# Side-chain replacements in a minibinder against a Microbacterium head-to-tail adaptor

The target was a head-to-tail adaptor from Microbacterium, possibly a single domain of it, with the sequence: MAVDWITPDELPDLWDTAEGIDEDLRADMLDAAQDACEAWVPEVGDPERPRDRTIRLAQLTLVRGLWNDAIADEGGSIGGDGFDFNPPWLAREARRMMRPPRGGAPATGHEPDPEPIPESV

The starting design was a 68-residue minibinder: GKRKHKGYSPALQAASDEAADILPEKKQEKIDDMVEETKDEDGEFSEEGEKAAIKLYRIAAMIWKALQ

Structure prediction before any mutation:
């Protein structure tokens, strides 16, 4: 069963900012994020493979990270001194969604709080 | 600034160079870091990982251009 990857049409339902993004650009971002997720996710049938909904969330996290990184570098949009969205941090977060830490398996609720993504971007 | 990256295929290096003509250096560095995350456990790009890396560079450059 294939992952129900996010489509350009449904992206604004999951992320309001996407309404302002050209549909062709949405498709390109979603495709790139899907390719990255597929490189990370365990194969179908692997007991460590997360549920499809988790993989979709990782796709969304990557798309939002790519976009937020592109706009955050404009002065005055995200001002937090010393705190910026960082694509490697968001890629690392997406990877954790798809490959839980080894050995201990993330006990439910055990992972520390990742930095939340600011909604206003 | 263009950078030569160890282990990049010619296609991936070309995508990095194209992005460098468009992206500010700080943005390029962030994308370089994301591309590093697509490598496998041996530090090499699989066929799928290379495709993802190329798309990451191109998409980052496209978004930047669209925001200008």
């Amino acid at each position: 069963m294939a992952v129900d990857w996010i489509t350009p049409d449904e992206l604004p339902d999951l992320w309001d900012t996407a309404e302002g993004i050209d549909e062709d650009l949405r498709a390109d971002m979603l495709d790139a994020a899907q390719d990255a997720c597929e490189a990370w996710v365990p194969e179908v049938g692997d007991p460590e493979r997360p549920r499809d909904r988790t993989i979709r969330l990782a796709q969304l996290t990557l798309v939002r990270g790519l976009w937020n990184d592109a706009i955050a570098d404009e002065g005055g949009s995200i001002g937090g001194d010393g705190f910026d969205f960082n694509p490697p941090w968001l890629a690392r977060e997406a990877r954790r969604m798809m490959r839980p830490p080894r050995g201990g398996a993330p006990a439910t609720g055990h992972e520390p709080d990742p930095e939340p993504i600011p909604e206003s971007v | 600034g263009k950078r030569k990256h160890k282990g990049y295929s010619p296609a991936l290096q070309a995508a990095s160079d194209e992005a460098a003509d468009i992206l500010p250096e700080k943005k390029q560095e962030k994308i370089d870091d994301m591309v590093e995350e697509t490598k496998d456990e041996d530090g090499e790009f699989s066929e799928e990982g290379e495709k993802a890396a190329i798309k990451l560079y191109r998409i980052a450059a496209m978004i930047w251009k669209a925001l200008q």

The site was mostly helical, combining nonpolar target residues such as Leu25, Met29, Trp40, Leu66 and Trp67 with charged ones such as Asp31, Asp35, Arg92 and Arg95. Loops around Glu74 and Pro87 completed it. All structures and effects on binding described here were computed, not measured in a laboratory.

## The C-terminal end of helix 3

The starting design could not be placed reliably on the target, so its contacts were unknown. The first mutant, Ile63→Ala in binder helix 3, was predicted to bind more weakly. Its placement was also uncertain, leaving the loss of nonpolar surface as only a possible cause.

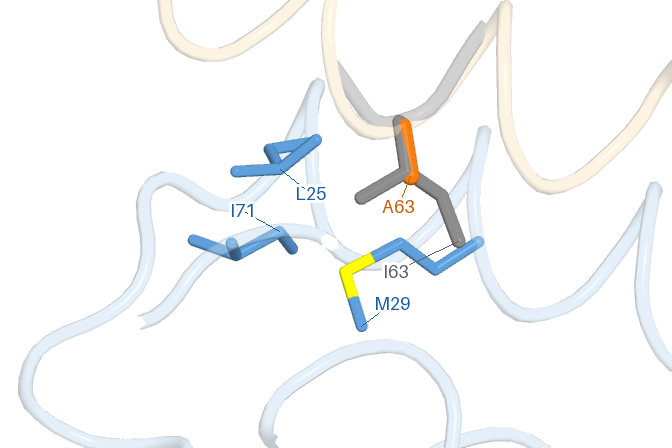
Ile63→Ala near target Leu25, Met29 and Ile71, with the old binder overlaid on the new pose, the old side chain gray, the new one orange and target residues blue. In every panel, a dashed line is a polar contact in that particular model; the text goes by what most predictions agree on, which may be fewer bonds.

Leu67→Phe exchanged an aliphatic side chain near the binder's C-terminus for an aromatic ring. Predicted affinity decreased, and no dependable model of the complex emerged to explain why.

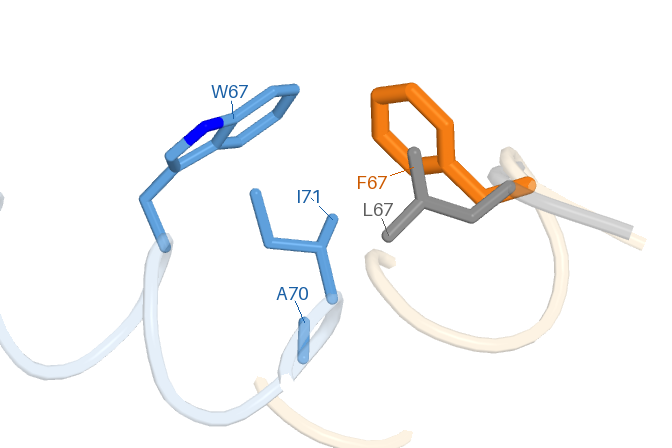
Leu67→Phe with target Trp67, Ala70 and Ile71.

Ile63→Trp put a much larger side chain at binder position 63. It was predicted to impair binding. The binding mode stayed unresolved, but added bulk evidently served no better than the original isoleucine.

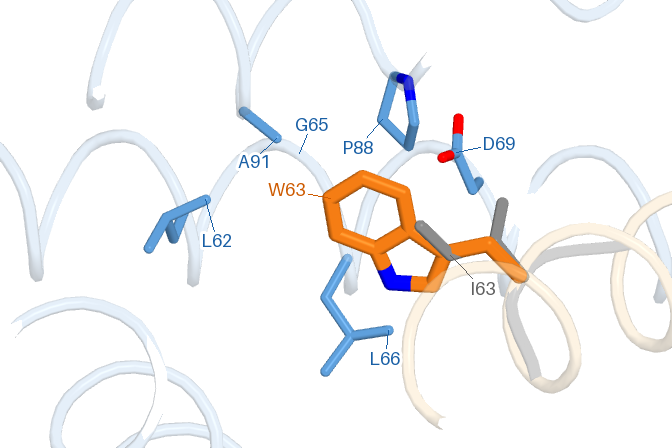
Ile63→Trp near target Leu62, Leu66 and Pro88, with the old binder overlaid on the new pose.

## Side chains along helices 2 and 3

In binder helix 2, Glu37→His replaced a carboxylate with an imidazole ring. Predicted binding was essentially unchanged, and the replacement was not kept. The histidine found no consistent partner on the target.

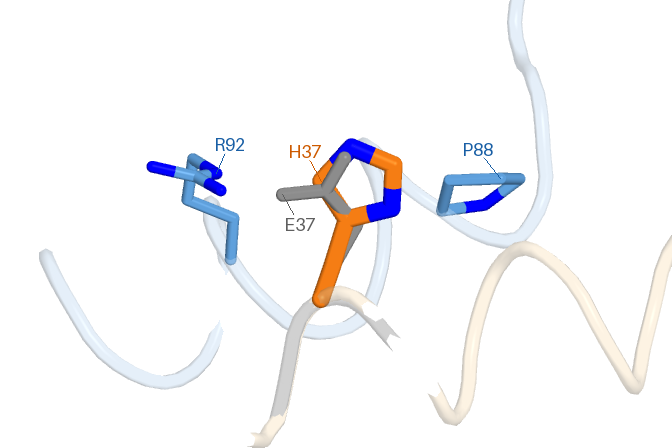
Glu37→His near target Pro88 and Arg92, with the old binder superimposed on the new pose.

Glu37→Gln removed the same charge while preserving the side chain's shape. Predicted affinity stayed about level, so glutamate was retained. Without a reliable placement, this said little about what the charge might contribute in a well-defined complex.

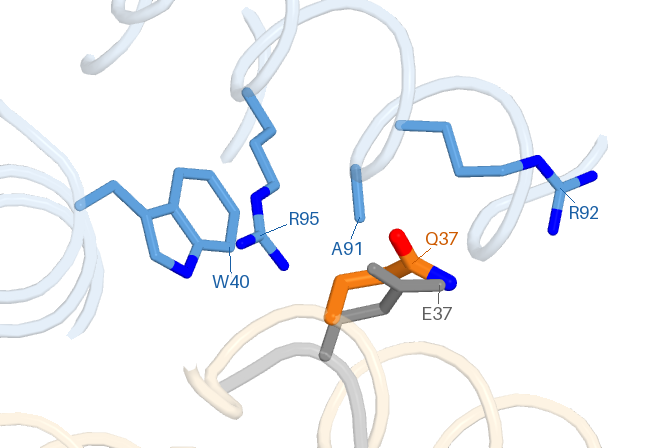
Glu37→Gln with target Trp40, Arg92 and Arg95.

Two turns earlier in the helix, Lys30→Gln exchanged a positive charge for a neutral amide. This made no appreciable difference to predicted binding, and the complex remained ill-defined.

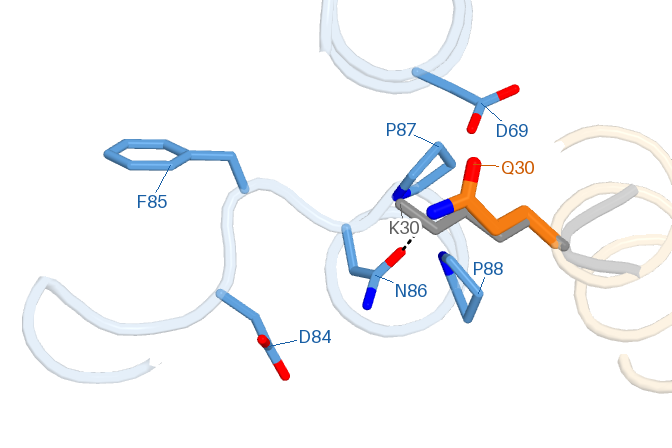
Lys30→Gln with target Asp69, Phe85 and Pro87.

Back on helix 3, Ile63→Tyr introduced a ring with a polar tip and was predicted to weaken binding. No trustworthy contacts were available, but the results with alanine, tryptophan and tyrosine together suggested a preference for a medium-sized aliphatic residue.

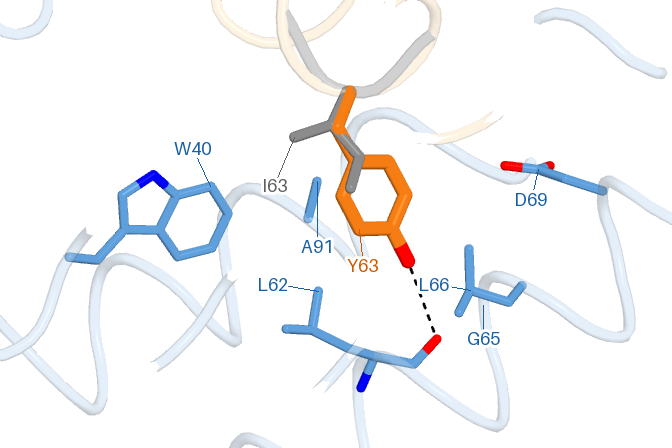
Ile63→Tyr near target Trp40, Leu62 and Leu66, with the old binder superimposed on the new pose.

Lys30→Trp, also made in the starting design, replaced the flexible lysine with a rigid indole. Predicted affinity increased greatly, and this mutant became the best design so far. The binder now took a defined position, with Trp30 against target Asp69, Ala72 and Pro87. Since glutamine had changed little, the gain probably came from the broad ring packing against the target's loops rather than from removal of the charge.

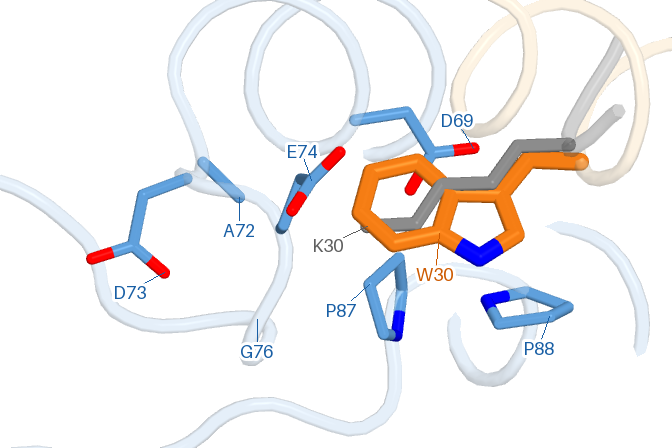
Lys30→Trp with target Asp69, Ala72, Glu74 and Pro87.

## Helix 2 and the start of helix 3

With Trp30 carried forward, Thr38→Leu altered a binder residue that only grazed target Trp40. Predicted binding was reduced. The leucine lay against target Ala36 and Trp40, and binder Trp30 reached Pro88, but binder Lys26 and Lys27 lost their packing with target Glu74 and Ala70, respectively. Closer contact at one end of helix 2 may have come at the expense of the other.

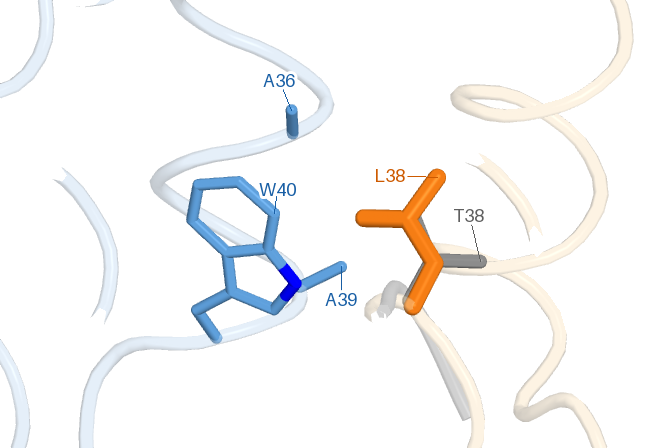
Thr38→Leu with target Ala36, Ala39 and Trp40.

Trp30→Tyr placed a smaller aromatic group where the indole had met target Asp69, Ala72 and Pro87. The mutant was predicted to bind far more weakly and could no longer be positioned with confidence. Aromatic character alone was apparently insufficient, pointing to a need for tryptophan's size and shape.

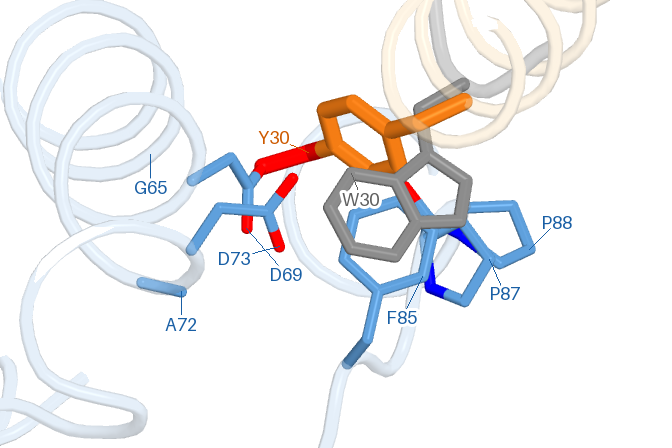
Trp30→Tyr with target Asp69, Ala72 and Pro87.

Lys26→Met removed the charge from a binder side chain that rested against target Glu74. Predicted affinity decreased sharply, and the binding mode became uncertain. Because methionine is also long and flexible, the lysine's positive charge may have mattered beside this acidic loop, although no salt bridge had been modelled.

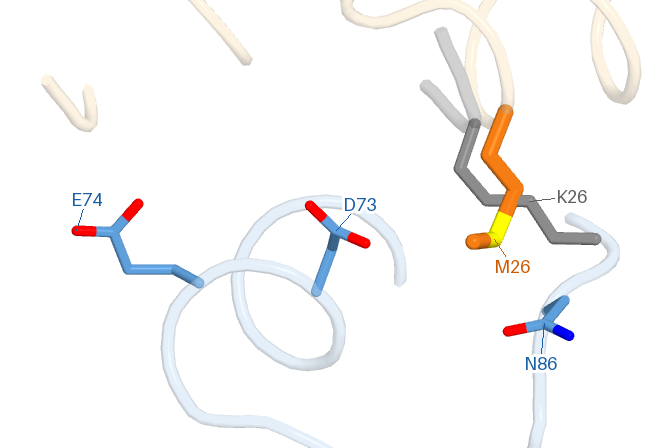
Lys26→Met with target Asp73, Glu74 and Asn86.

Early in binder helix 3, Glu48→Ile changed a residue that touched target Ala39. It was predicted to strengthen binding substantially, making Lys30→Trp/Glu48→Ile the best design so far. The isoleucine contacted target Glu38 as well as Ala39, while binder Lys27 ceased to pack against target Ala70. The replacement probably relieved repulsion from target Asp35 and Glu38 while giving the alanine a nonpolar partner.

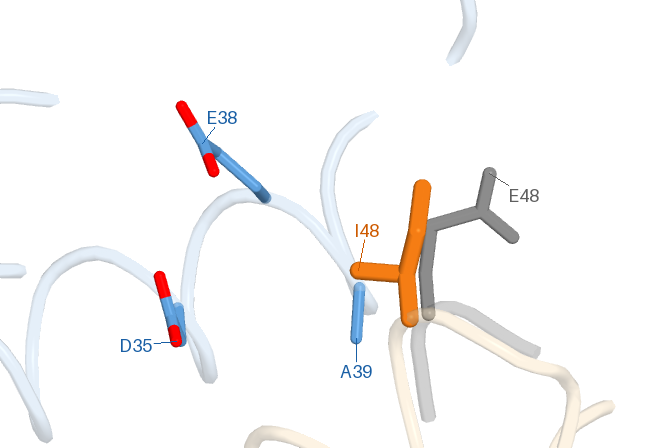
Glu48→Ile with target Asp35, Glu38 and Ala39.

In that background, Met34→Arg altered a helix 2 residue nestled among target Leu66, Pro88 and Ala91. Predicted binding was severely reduced, and no reliable arrangement of the two proteins remained. A likely cause was the cost of burying a charged group among nonpolar side chains.

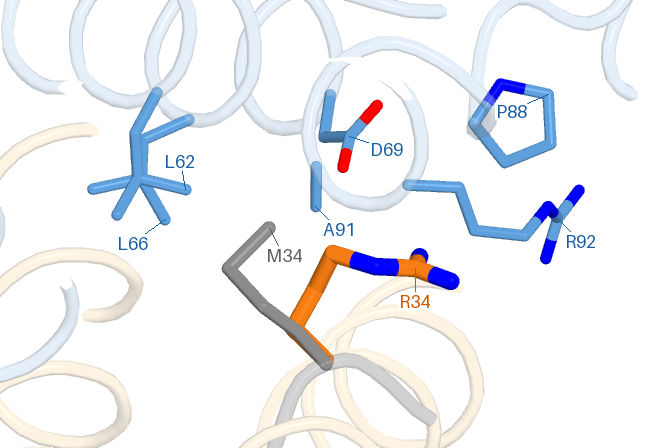
Met34→Arg with target Leu66, Pro88, Ala91 and Arg92.

Asp33→Ala trimmed the adjacent binder residue, which leaned on target Pro88. The replacement was predicted to impair binding greatly, and the binder's position again became doubtful. That modest contact did not readily explain so large an effect.

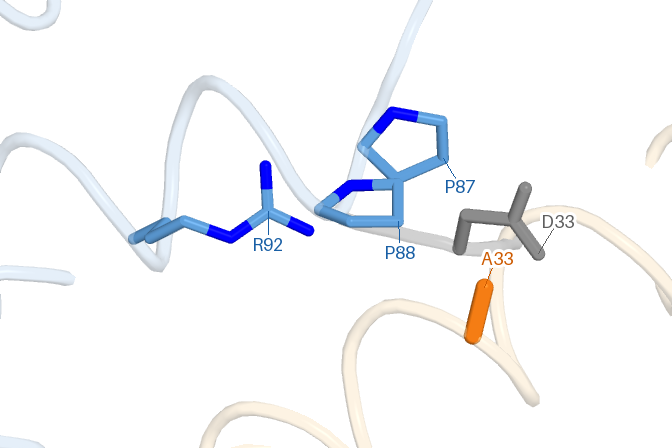
Asp33→Ala with target Pro87, Pro88 and Arg92.

Thr38→Leu was next made in the design carrying Trp30 and Ile48, where the threonine still only brushed target Trp40. Predicted binding was improved, and the leucine was carried forward. It again met target Ala36 and Trp40, but now binder Lys27 regained its packing against Ala70, binder Glu37 met Arg92, and binder Ile48 reached Asp35. The two backgrounds differed only at position 48, so Ile48 may have let the helices settle in a way that accommodated the leucine.

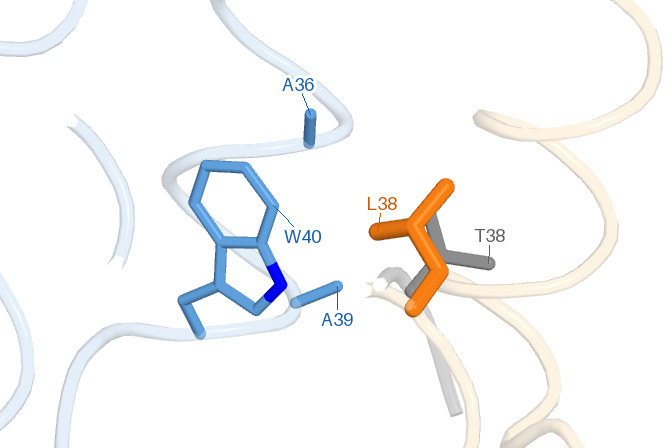
Thr38→Leu beside target Ala36, Ala39 and Trp40.

## The nonpolar face of helix 3

Ile59→Val shortened a binder side chain in contact with target Leu25, Asp28, Met29 and Leu66. Relative to the best design so far, predicted affinity decreased steeply. The valine kept Asp28 and Met29 and picked up Ala32, but no longer reached Leu25 or Leu66. The binder also shifted, separating its Trp30 from target Glu74 and Gly76 and its Met34 from target Pro88. Isoleucine's extra reach therefore seemed to help position both helices.

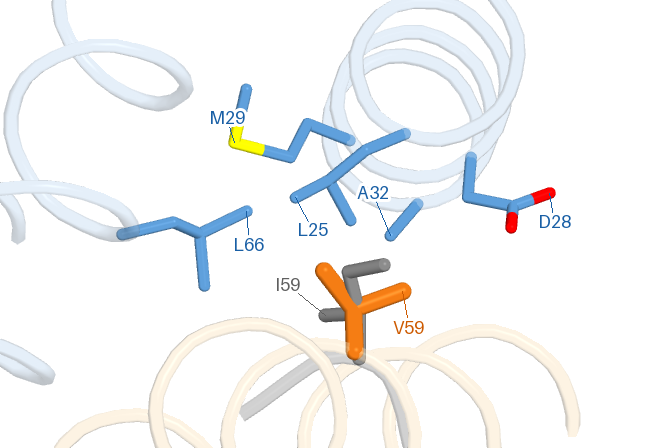
Ile59→Val with target Leu25, Asp28, Met29, Ala32 and Leu66.

Leu67→Glu introduced a carboxylate where the binder's leucine had covered target Trp67, Ala70 and Ile71. This mutant was predicted to bind much more weakly. The glutamate retained only Ile71. Although binder Trp30 gained target Asn86, it lost Gly76; binder Met62 also left target Leu25, and binder Lys27 lost its hydrogen bond to the backbone of target Ala70. A charged group was probably a poor match for this hydrophobic patch, with effects that spread across the interface.

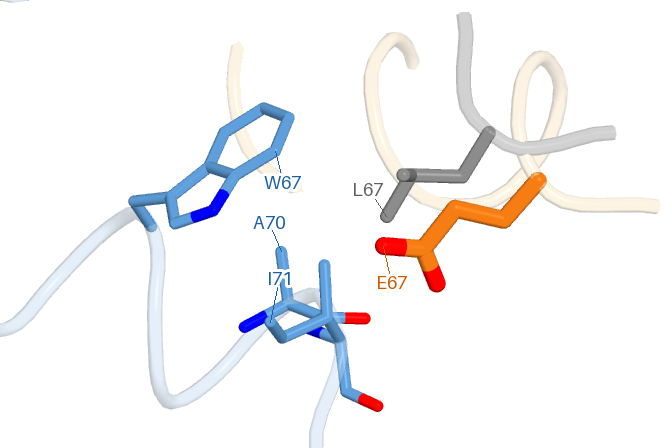
Binder Leu67→Glu with target Trp67, Ala70 and Ile71.

## The interface as a whole

The best design overall was Lys30→Trp/Thr38→Leu/Glu48→Ile. It had a confidently modelled interface and was predicted to bind far more tightly than the starting design.

Its sequence was: GKRKHKGYSPALQAASDEAADILPEKKQEWIDDMVEELKDEDGEFSEIGEKAAIKLYRIAAMIWKALQ

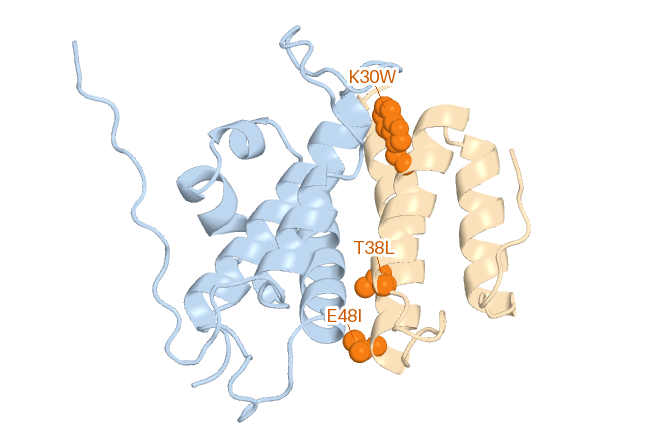
The final complex, with the target pale blue, the binder pale orange and the side chains introduced by Lys30→Trp/Thr38→Leu/Glu48→Ile as orange spheres.

On binder helix 2, the predictions favored tryptophan at position 30 against the target's loops, methionine at 34 against target Leu62, Leu66, Pro88 and Ala91, and retention of Lys26 and Asp33. On helix 3 they favored aliphatic residues: Ile48 beside target Asp35 and Ala39, and Ile59, Ile63 and Leu67 along the nonpolar surface formed by target Leu25, Met29, Leu66, Trp67 and Ile71. Leucine at binder position 38 was favored only in the presence of Ile48.

Polar contacts bordered this core in the final model. Binder Lys27 hydrogen-bonded to the target backbone at Asp69, Ala70 and Ala72. Salt bridges joined binder Glu37 to target Arg92 and Arg95, binder Lys51 to target Asp35, and binder Lys55 to target Asp31 and Asp35, although none of these residues was varied in a well-defined complex.

The predictions argued against introducing charge at binder positions 34 and 67, leaving an acid at 48, or exchanging Lys26 and Asp33 for the nonpolar residues tried. They also disfavored changes in size where the fit appeared close: a smaller ring at 30, a shorter side chain at 59 or 63, and aromatic bulk at 63 or 67.